The surface that this antibody Fv covered on its target, aldehyde-activating protein, combined a helical face bearing charged and nonpolar side chains with largely hydrophobic strands and a proline-containing loop. All structures and binding effects described here were inferred by computation, not observed in experiments.

Target sequence: MIRCSHCQREFDRKGEDKSVAFISGSIMGDEYIESYFFCDNCGVYTVEIYHDRFMGEDEISVRGPLPKSEGDAKVNLIQQCPEPWDKKCRCEAHRSYFGGWLD

Starting design: VH: QVQLVQSGAEVKKPGSSVKVSCKASGGNFLGYVVHWVRQAPGQGLEWIGRIFLVDGDTNYNQKFKGRATITADKSTSTAYMELSSLRSEDTAVYYCARYWSIFFEINYYWGQGTLVTVSS VL: QIQLTQSPSSLSASVGDRVTITCSASSSVLFMYWYQQKPGKAPKAWIYYTNNLASGVPSRFSGSGSGTDYTLTISSLQPEDFATYYCQQEDDDPSTFGGGTKVEIK

In silico complex, binder last:
Amino acid sequence: MIRCSHCQREFDRKGEDKSVAFISGSIMGDEYIESYFFCDNCGVYTVEIYHDRFMGEDEISVRGPLPKSEGDAKVNLIQQCPEPWDKKCRCEAHRSYFGGWLD
Amino acid sequence: QVQLVQSGAEVKKPGSSVKVSCKASGGNFLGYVVHWVRQAPGQGLEWIGRIFLVDGDTNYNQKFKGRATITADKSTSTAYMELSSLRSEDTAVYYCARYWSIFFEINYYWGQGTLVTVSS
Amino acid sequence: QIQLTQSPSSLSASVGDRVTITCSASSSVLFMYWYQQKPGKAPKAWIYYTNNLASGVPSRFSGSGSGTDYTLTISSLQPEDFATYYCQQEDDDPSTFGGGTKVEIK
């Protein structure tokens, strides 16, 4: 269950409130999946971070609120990636998104 | 470490144009947005506009629309701001600033500033 | 355009003092950004998204607020904190800055 980081409304993952974009990256052997949720009420993004730990329990954390202009730019960058689901992708979008952290 | 290095100081006549450059060095990525901000002597900060490096989209403070042009060259990691029809009140230090969040670190960088003096 | 009014415009304080700087917006904003600037230097990012400290900013700094009223607080002023602080909004174009608050040593 993911809530808007500003107003706390729940996102309906099945309908209009599913993530706008997501990207998976491999960092120090772990997979990180960052999913962007836009709240129409607040005009902000909430980012869900799924951390798939190689040797430990998976973690879910939330980052935000992220201003609309900055979230839109992140979403635009992700949308330039042909394979955002592939943690091993090293396209320009992946490298720009994860920076020097990307395996 | 990313550094933003700006072009050197300029002295200009009223009615002319100036083009300030801002080159990012270090790091494996260019960031996301480049803002241009100016500060007149003894005054506060004034936003000129921004460019999104992803797609080249720009937004301008209406005060400068028609006079300011912000561009970027992705291959050289350099952004540019050109201001035309210069007036004495355009005398200021011009800064580029780069804001970008990566993973769990925020990258906030300002260039060293470029003094533009407009005098007859 | 959204106007930001900082208060006070300047203050004198002693090392160890608690300092509060306010930033009032002419209409509601979701986020406030804060910058520290020392004489002859470029501004440095200080607080982003209202209450998040930029990298390297000491924990004695904090940001808070919502709607039209935002604050930057220094819990125990140190010698290196004497500077001018600016607030900024990016909710509505043009982005605007407050007029600055100069913090001086007493």
């Amino acid at each position: 269950m993911i809530r808007c980081s500003h107003c706390q409304r729940e996102f309906d993952r099945k309908g209009e409130d599913k993530s706008v974009a997501f990207i998976s990256g491999s960092i120090m052997g772990d997979e990180y999946i960052e999913s962007y949720f836009f709240c129409d009420n607040c005009g902000v993004y909430t980012v869900e971070i799924y951390h798939d730990r190689f040797m430990g329990e998976d973690e879910i954390s939330v980052r935000g609120p992220l201003p609309k202009s900055e979230g839109d730019a992140k979403v635009n960058l992700i949308q330039q990636c042909p394979e955002p689901w592939d943690k091993k992708c090293r396209c320009e979008a992946h490298r720009s998104y994860f920076g020097g952290w990307l395996d | 470490q990313v550094q933003l290095v700006q072009s050197g100081a300029e002295v200009k006549k009223p009615g002319s144009s100036v083009k300030v450059s801002c080159k990012a060095s270090g790091g494996n990525f260019l960031g996301y947005v480049v803002h241009w901000v100016r500060q007149a002597p003894g005054q506060g900060l004034e936003w000129i506009g921004r460019i999104f490096l992803v797609d080249g989209d720009t937004n301008y403070n209406q005060k400068f629309k028609g006079r300011a042009t912000i561009t970027a060259d992705k291959s050289t990691s350099t952004a540019y701001m050109e201001l035309s029809s210069l007036r004495s009140e355009d005398t200021a230090v011009y800064y580029c600033a780069r804001y970008w969040s990566i993973f769990f670190e925020i990258n906030y960088y300002w260039g060293q500033g470029t003094l533009v003096t407009v005098s007859s | 355009q959204i106007q930001l009014t900082q208060s006070p415009s300047s203050l004198s304080a002693s090392v160890g003092d608690r300092v509060t700087i306010t930033c009032s917006a002419s209409s509601s904003v979701l986020f406030m950004y804060w910058y520290q600037q020392k004489p002859g230097k470029a501004p440095k990012a200080w607080i982003y998204y209202t209450n998040n400290l930029a990298s390297g900013v000491p924990s004695r700094f904090s940001g808070s607020g919502s709607g039209t009223d935002y604050t930057l607080t220094i819990s125990s002023l140190q010698p290196e904190d004497f500077a001018t602080y600016y607030c900024q909004q990016e909710d509505d174009d043009p982005s605007t800055f407050g007029g600055g608050t100069k913090v001086e040593i007493k």

Numbering is sequential along each chain and follows no antibody scheme. Binder residues are marked VH or VL.

## Step 1: VH p.Phe103Leu

In CDR-H3 of the starting design, VH Phe103 rested against target Ile27, Tyr32 and Trp101. Replacing it with leucine was predicted to be damaging. Leucine kept the Ile27 and Tyr32 contacts but lost Trp101, suggesting that the ring was needed to span this patch.

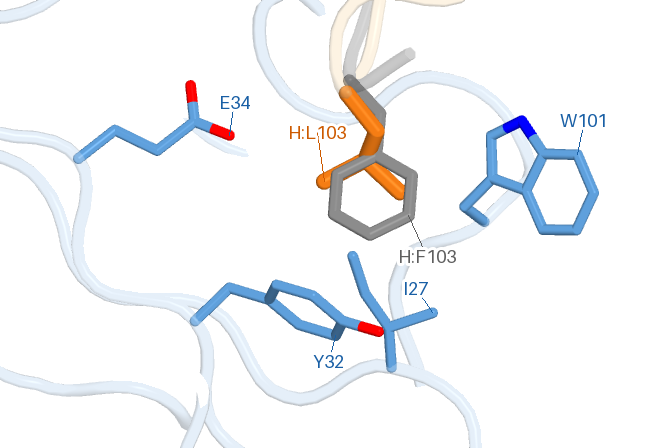
VH p.Phe103Leu, with the old side chain gray, the new one orange, and target Ile27, Tyr32 and Trp101 blue. Throughout, dashed lines are the polar contacts of just the one model drawn; a bond that most other predictions lack is treated as absent in the text.

## Step 2: VL p.Phe31Trp

VL Phe31, in CDR-L1, touched target Val44, Pro65 and Pro67. With tryptophan, computed binding went up, making this the best design so far. The indole stayed on both prolines and hydrogen-bonded to the Pro65 backbone, which phenylalanine cannot do. That bond probably helped, as may new packing of VL Leu30 on target Val44 and Pro65, and of VH Phe104 on target Val47.

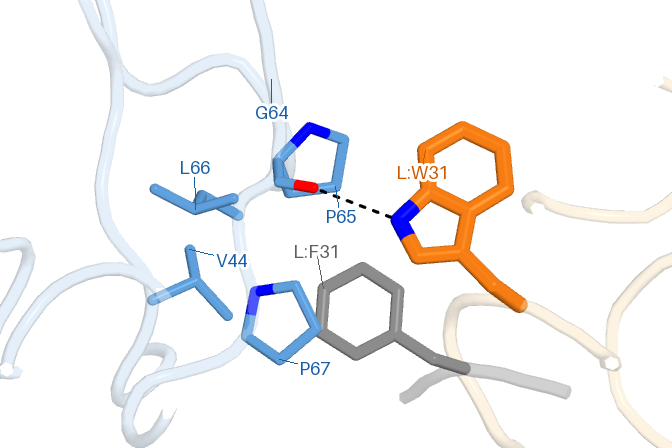
VL p.Phe31Trp beside target Val44, Pro65 and Pro67.

## Step 3: VH p.Asp55Ser/p.Phe104Tyr

VH Asp55 (CDR-H2) hydrogen-bonded to target Asn76, while VH Phe104 (CDR-H3) lay against target Val47, Arg63 and Leu66. The pair was predicted to be tolerated, without advantage, and was not kept. Serine preserved the bond and touched target Gln80, and tyrosine traded Val47 for target Ile49, apparently a comparable set of contacts.

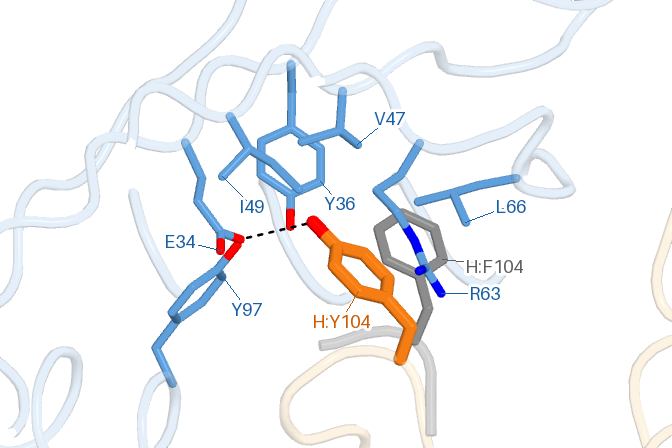
VH p.Phe104Tyr among target Val47, Ile49, Arg63 and Leu66.

## Step 4: VH p.Leu30Ala/p.Tyr99Trp

VH Leu30 (CDR-H1) touched target Glu92, and VH Tyr99 (CDR-H3) both lay against and hydrogen-bonded to target Glu70. A large predicted loss followed. Alanine made no lasting contact, and tryptophan touched Glu70 without the bond. Either missing interaction could have been responsible.

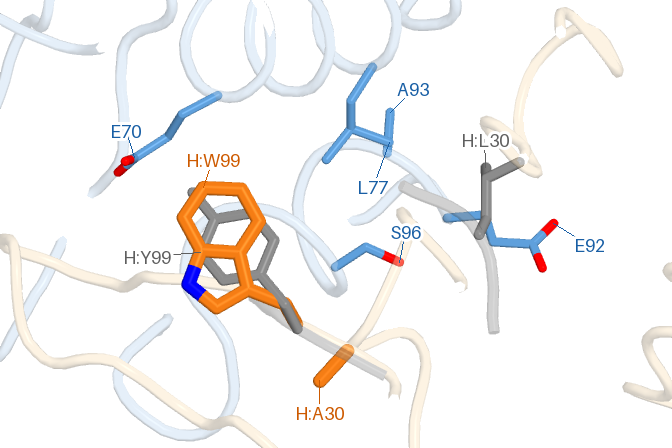
VH p.Leu30Ala/p.Tyr99Trp with target Glu70, Leu77 and Glu92.

## Step 5: VH p.Val54Met/VL p.Leu30Tyr

VH Val54 (CDR-H2) contacted target Asn76 and Gln80, and VL Leu30 (CDR-L1) sat among target His6, Val44, Pro65 and Pro67. Computed binding went down sharply. The complex could not be modelled reliably, so crowding by either larger side chain was only a possible explanation.

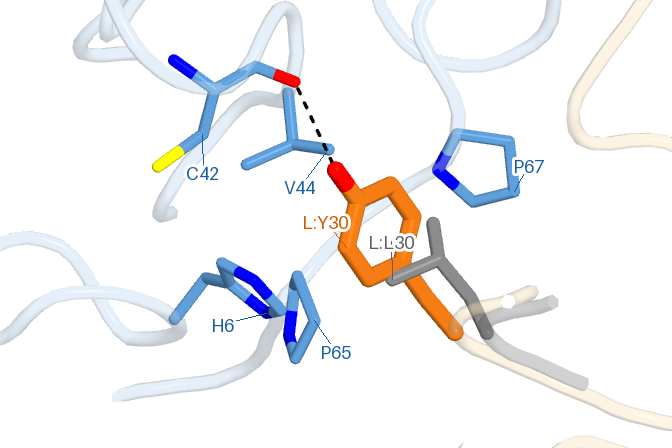
VL p.Leu30Tyr near target His6, Val44, Pro65 and Pro67.

## Step 6: VH p.Phe52Leu/p.Tyr99His

VH Phe52 (CDR-H2) covered target Ser69 and Ala73, next to the bond between VH Tyr99 and target Glu70. These replacements were predicted to be very damaging. No dependable arrangement emerged, although the smaller side chains might have fallen short of the helix.

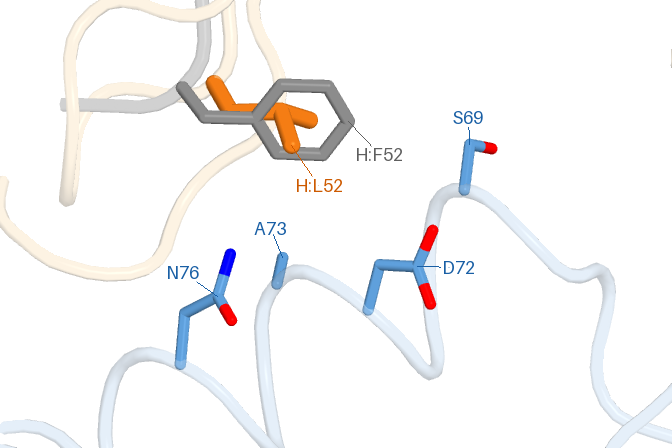
VH p.Phe52Leu facing target Ser69, Asp72 and Ala73.

## Step 7: VH p.Ser101Thr/VL p.Tyr49Pro

VH Ser101 (CDR-H3) bonded through its backbone to target Lys74, and VL Tyr49 (CDR-L2) gave target Glu70 both packing and a hydrogen bond. The predicted loss was large, and the binder's placement uncertain. Proline lacks tyrosine's hydroxyl and restricts the backbone, while threonine adds a branch, and either could have disturbed the fit.

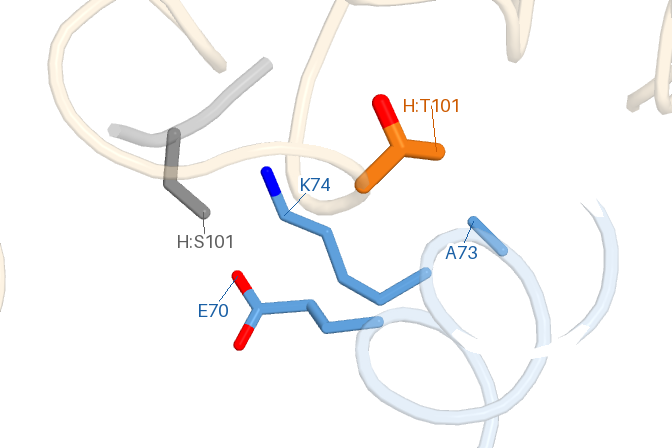
VH p.Ser101Thr, overlaid on the earlier design's pose, with target Glu70, Ala73 and Lys74.

## Step 8: VH p.Leu30Ser

VH Leu30, which leaned on target Glu92, was now replaced alone. Computed binding fell steeply, leaving no trustworthy contacts to inspect. Together with step 4, this suggested a need for nonpolar bulk here, which can pack even against the carbon atoms of a charged residue.

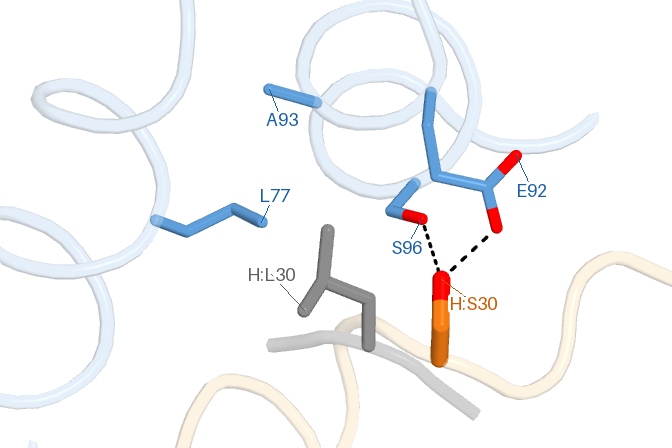
VH p.Leu30Ser near target Leu77, Glu92 and Ser96.

## Step 9: VH p.Tyr99Lys

Lysine took the place of VH Tyr99, a hydrogen-bond partner of target Glu70. The replacement was predicted to be strongly damaging, and the geometry was unresolved. An opposite charge apparently could not substitute for a rigid ring holding a hydroxyl in position.

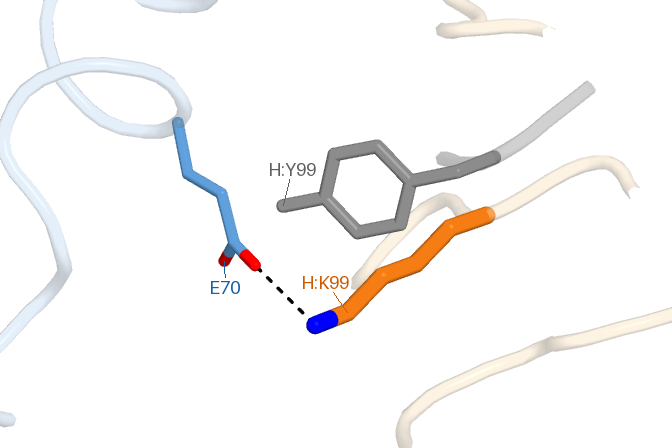
VH p.Tyr99Lys beside target Glu70.

## Step 10: VH p.Asn107Gln

VH Asn107, in CDR-H3, had no consistent contact with the target. Glutamine left computed binding about unchanged and was not kept. It too stayed clear of the target. New contacts elsewhere in the loop, including a bond from VH Trp100 to the backbone of target Ser96, brought no net predicted gain.

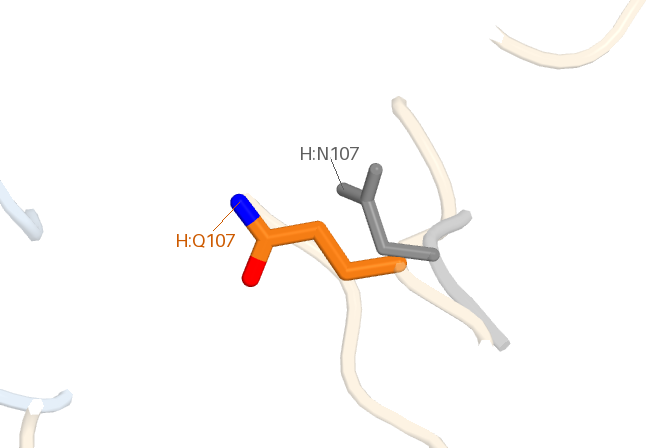
VH p.Asn107Gln, with no target residue near enough to draw.

## Step 11: VH p.Asp55Asn/p.Tyr108Met

VH Asp55 bonded to target Asn76, whereas VH Tyr108 (CDR-H3) made no persistent target contact. The pair was predicted to be advantageous and joined VL Trp31 in the best design so far. Asparagine only grazed Asn76, and methionine found no partner on the target. VH Ser101 gained a further hydrogen bond to target Lys74, perhaps an indirect benefit, but the edited residues' own contacts did not explain the result.

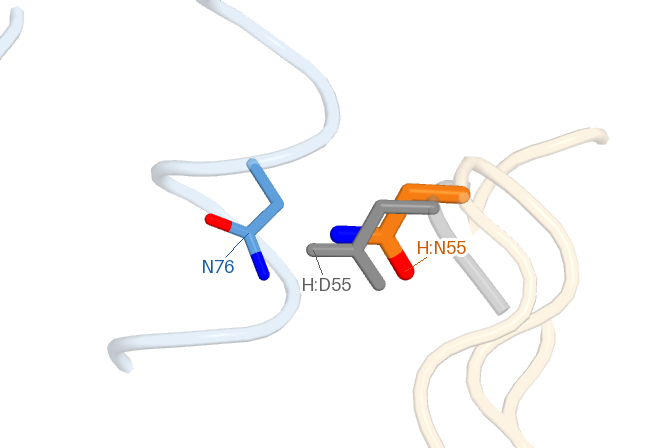
VH p.Asp55Asn beside target Asn76.

## Step 12: VH p.Ser101Ile/VL p.Tyr49Thr

VH Ser101 now held target Lys74 through backbone and side chain, and VL Tyr49 still engaged target Glu70. Computed binding dropped far below that of the best design so far. No reliable structure resulted, but isoleucine has no hydroxyl, and threonine was probably too short to replace tyrosine.

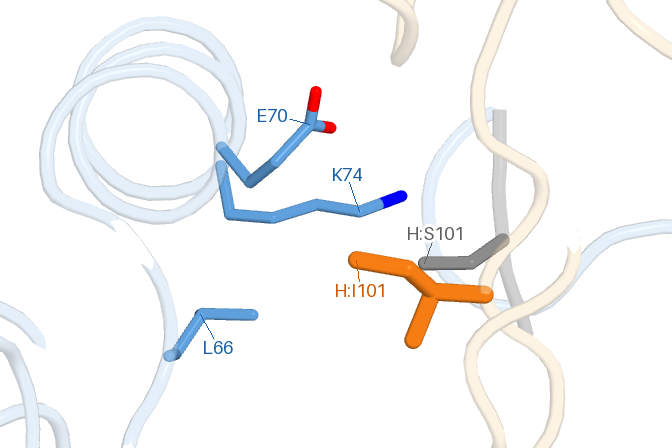
VH p.Ser101Ile with target Leu66, Glu70 and Lys74.

## Step 13: VL p.Trp31Phe

VL Trp31, lying on target Pro65 and Pro67 and bonded to the Pro65 backbone, was returned to phenylalanine. This brought a large predicted loss. Phenylalanine touched both prolines and target Val44, but the bond disappeared and VL Leu30 lost its packing on the prolines. The reversal supported the interpretation of step 2.

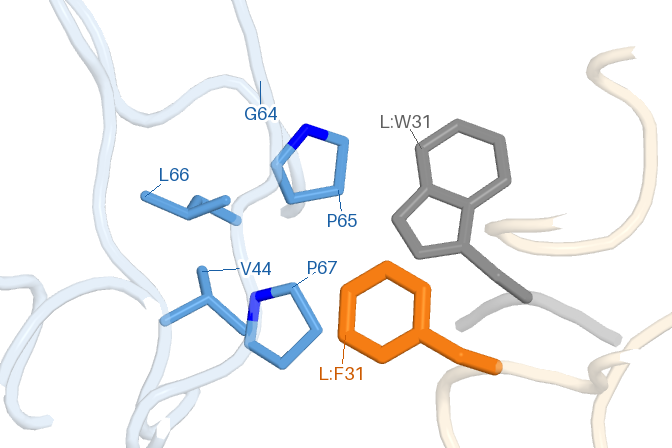
VL p.Trp31Phe against target Val44, Pro65 and Pro67.

## Step 14: VH p.Ser101Trp/VL p.Leu30Trp

Tryptophan replaced both VH Ser101, the partner of target Lys74, and VL Leu30, which nestled among target His6, Val44, Pro65 and Pro67. The combination was predicted to be severely damaging. The binder could not be placed with confidence, possibly because one or both sites lacked room for an indole.

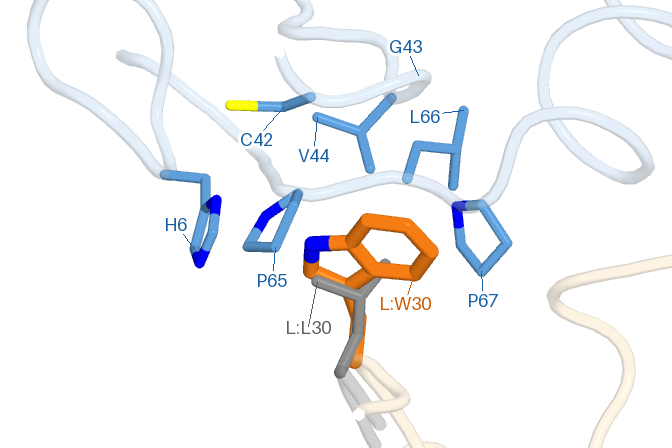
VL p.Leu30Trp among target His6, Val44, Pro65 and Pro67.

## Step 15: VL p.Glu90Arg

VL Glu90, in CDR-L3, only brushed target Pro67 and Ser69. With arginine, computed binding went down greatly. Arginine formed a salt bridge with target Glu70, but VL Tyr49 lost its packing on that residue. The new ion pair may have disrupted a more valuable arrangement.

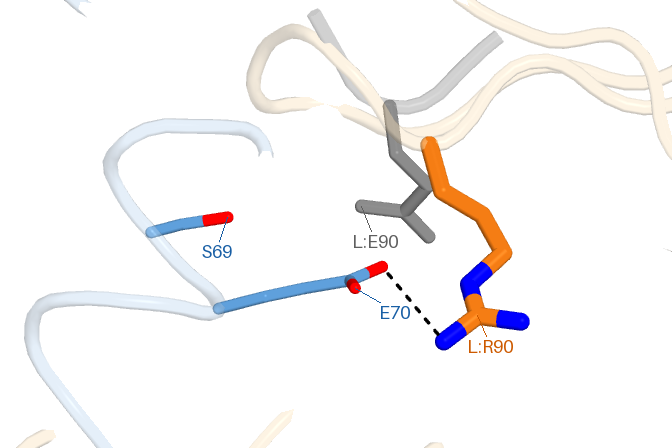
VL p.Glu90Arg near target Ser69 and Glu70.

## Step 16: VH p.Asn28Gly/p.Phe52Tyr

VH Asn28 (CDR-H1) made glancing contact with target Glu92 and Ser96, and VH Phe52 rested on target Ala73. The result was a predicted gain, and both replacements entered the best design so far. Glycine had no regular target contact, while tyrosine touched target Ser69, Asp72 and Ala73 and hydrogen-bonded to the Ser69 backbone. The added hydroxyl offered a plausible reason, but its effect was not separated from the glycine's.

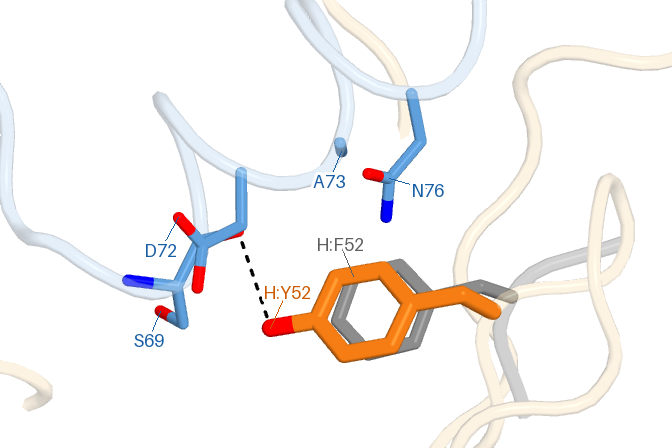
VH p.Phe52Tyr facing target Ser69, Asp72 and Ala73.

## Step 17: VH p.Phe103Leu

The replacement from step 1 recurred, with VH Phe103 now touching target Ile27, Phe98 and Trp101. Computed binding again went down. Leucine retained only Trp101, so in both settings it seemed unable to cover the whole patch.

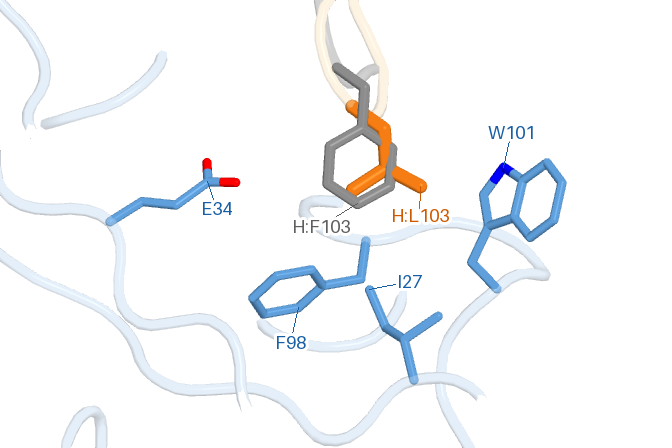
VH p.Phe103Leu with target Ile27, Phe98 and Trp101.

## Step 18: VH p.Ile102Leu/VL p.Asn51Asp

VH Ile102 (CDR-H3) skimmed target Lys74, Tyr97, Phe98, Gly99 and Trp101, and VL Asn51 (CDR-L2) had no stable target contact. The pair was predicted to be highly damaging. Leucine settled against Tyr97, Phe98 and Trp101, while VH Phe103 exchanged Trp101 for target Tyr32 and Glu34. Aspartate stayed off the target. Either the shifted ring or the added charge might have been costly.

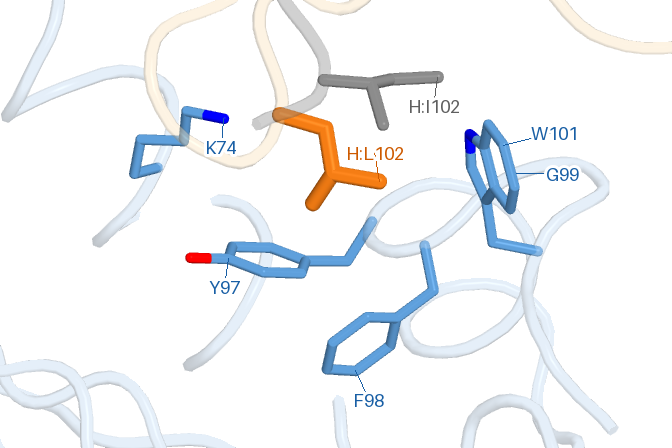
VH p.Ile102Leu beside target Tyr97, Phe98 and Trp101.

## The resulting design and the target's preferences

The best design overall came from step 16 and carried VH p.Asn28Gly/p.Phe52Tyr/p.Asp55Asn/p.Tyr108Met with VL p.Phe31Trp. Its predicted gain over the start was large, and its interface was modelled with moderate confidence.

Final design: VH: QVQLVQSGAEVKKPGSSVKVSCKASGGGFLGYVVHWVRQAPGQGLEWIGRIYLVNGDTNYNQKFKGRATITADKSTSTAYMELSSLRSEDTAVYYCARYWSIFFEINMYWGQGTLVTVSS VL: QIQLTQSPSSLSASVGDRVTITCSASSSVLWMYWYQQKPGKAPKAWIYYTNNLASGVPSRFSGSGSGTDYTLTISSLQPEDFATYYCQQEDDDPSTFGGGTKVEIK

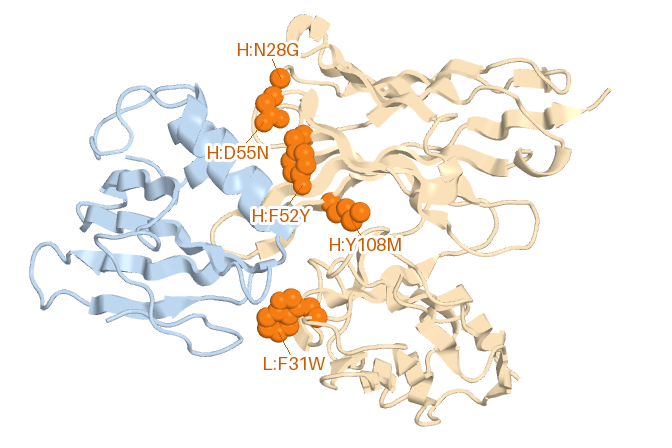
The final complex, with the target pale blue, the binder pale orange and side chains that differ from the start as orange spheres.

On the helical face, the predictions favored tyrosines at VH 99 and VL 49 around target Glu70, a small hydroxyl-bearing serine at VH 101 for target Lys74, and tyrosine at VH 52 for the backbone of target Ser69. Of these positions, only VH 99 was changed alone. VH Leu30, Val54 and Trp100 supplied nonpolar cover around target Leu77.

On the loops and strands, they favored tryptophan at VL 31, bonded to the backbone of target Pro65, with leucine beside it at VL 30. Aromatic rings suited VH 103, against target Ile27 and Trp101, and VH 104, against target Ile49 and Leu66.

The predictions argued against shrinking VH Leu30, VH Phe103 or VL Trp31, and against offering target Glu70 a positive charge from VH 99 or VL 90. Enlarging VH Ser101 or VL Leu30 also looked unfavorable, although that evidence came only from paired replacements.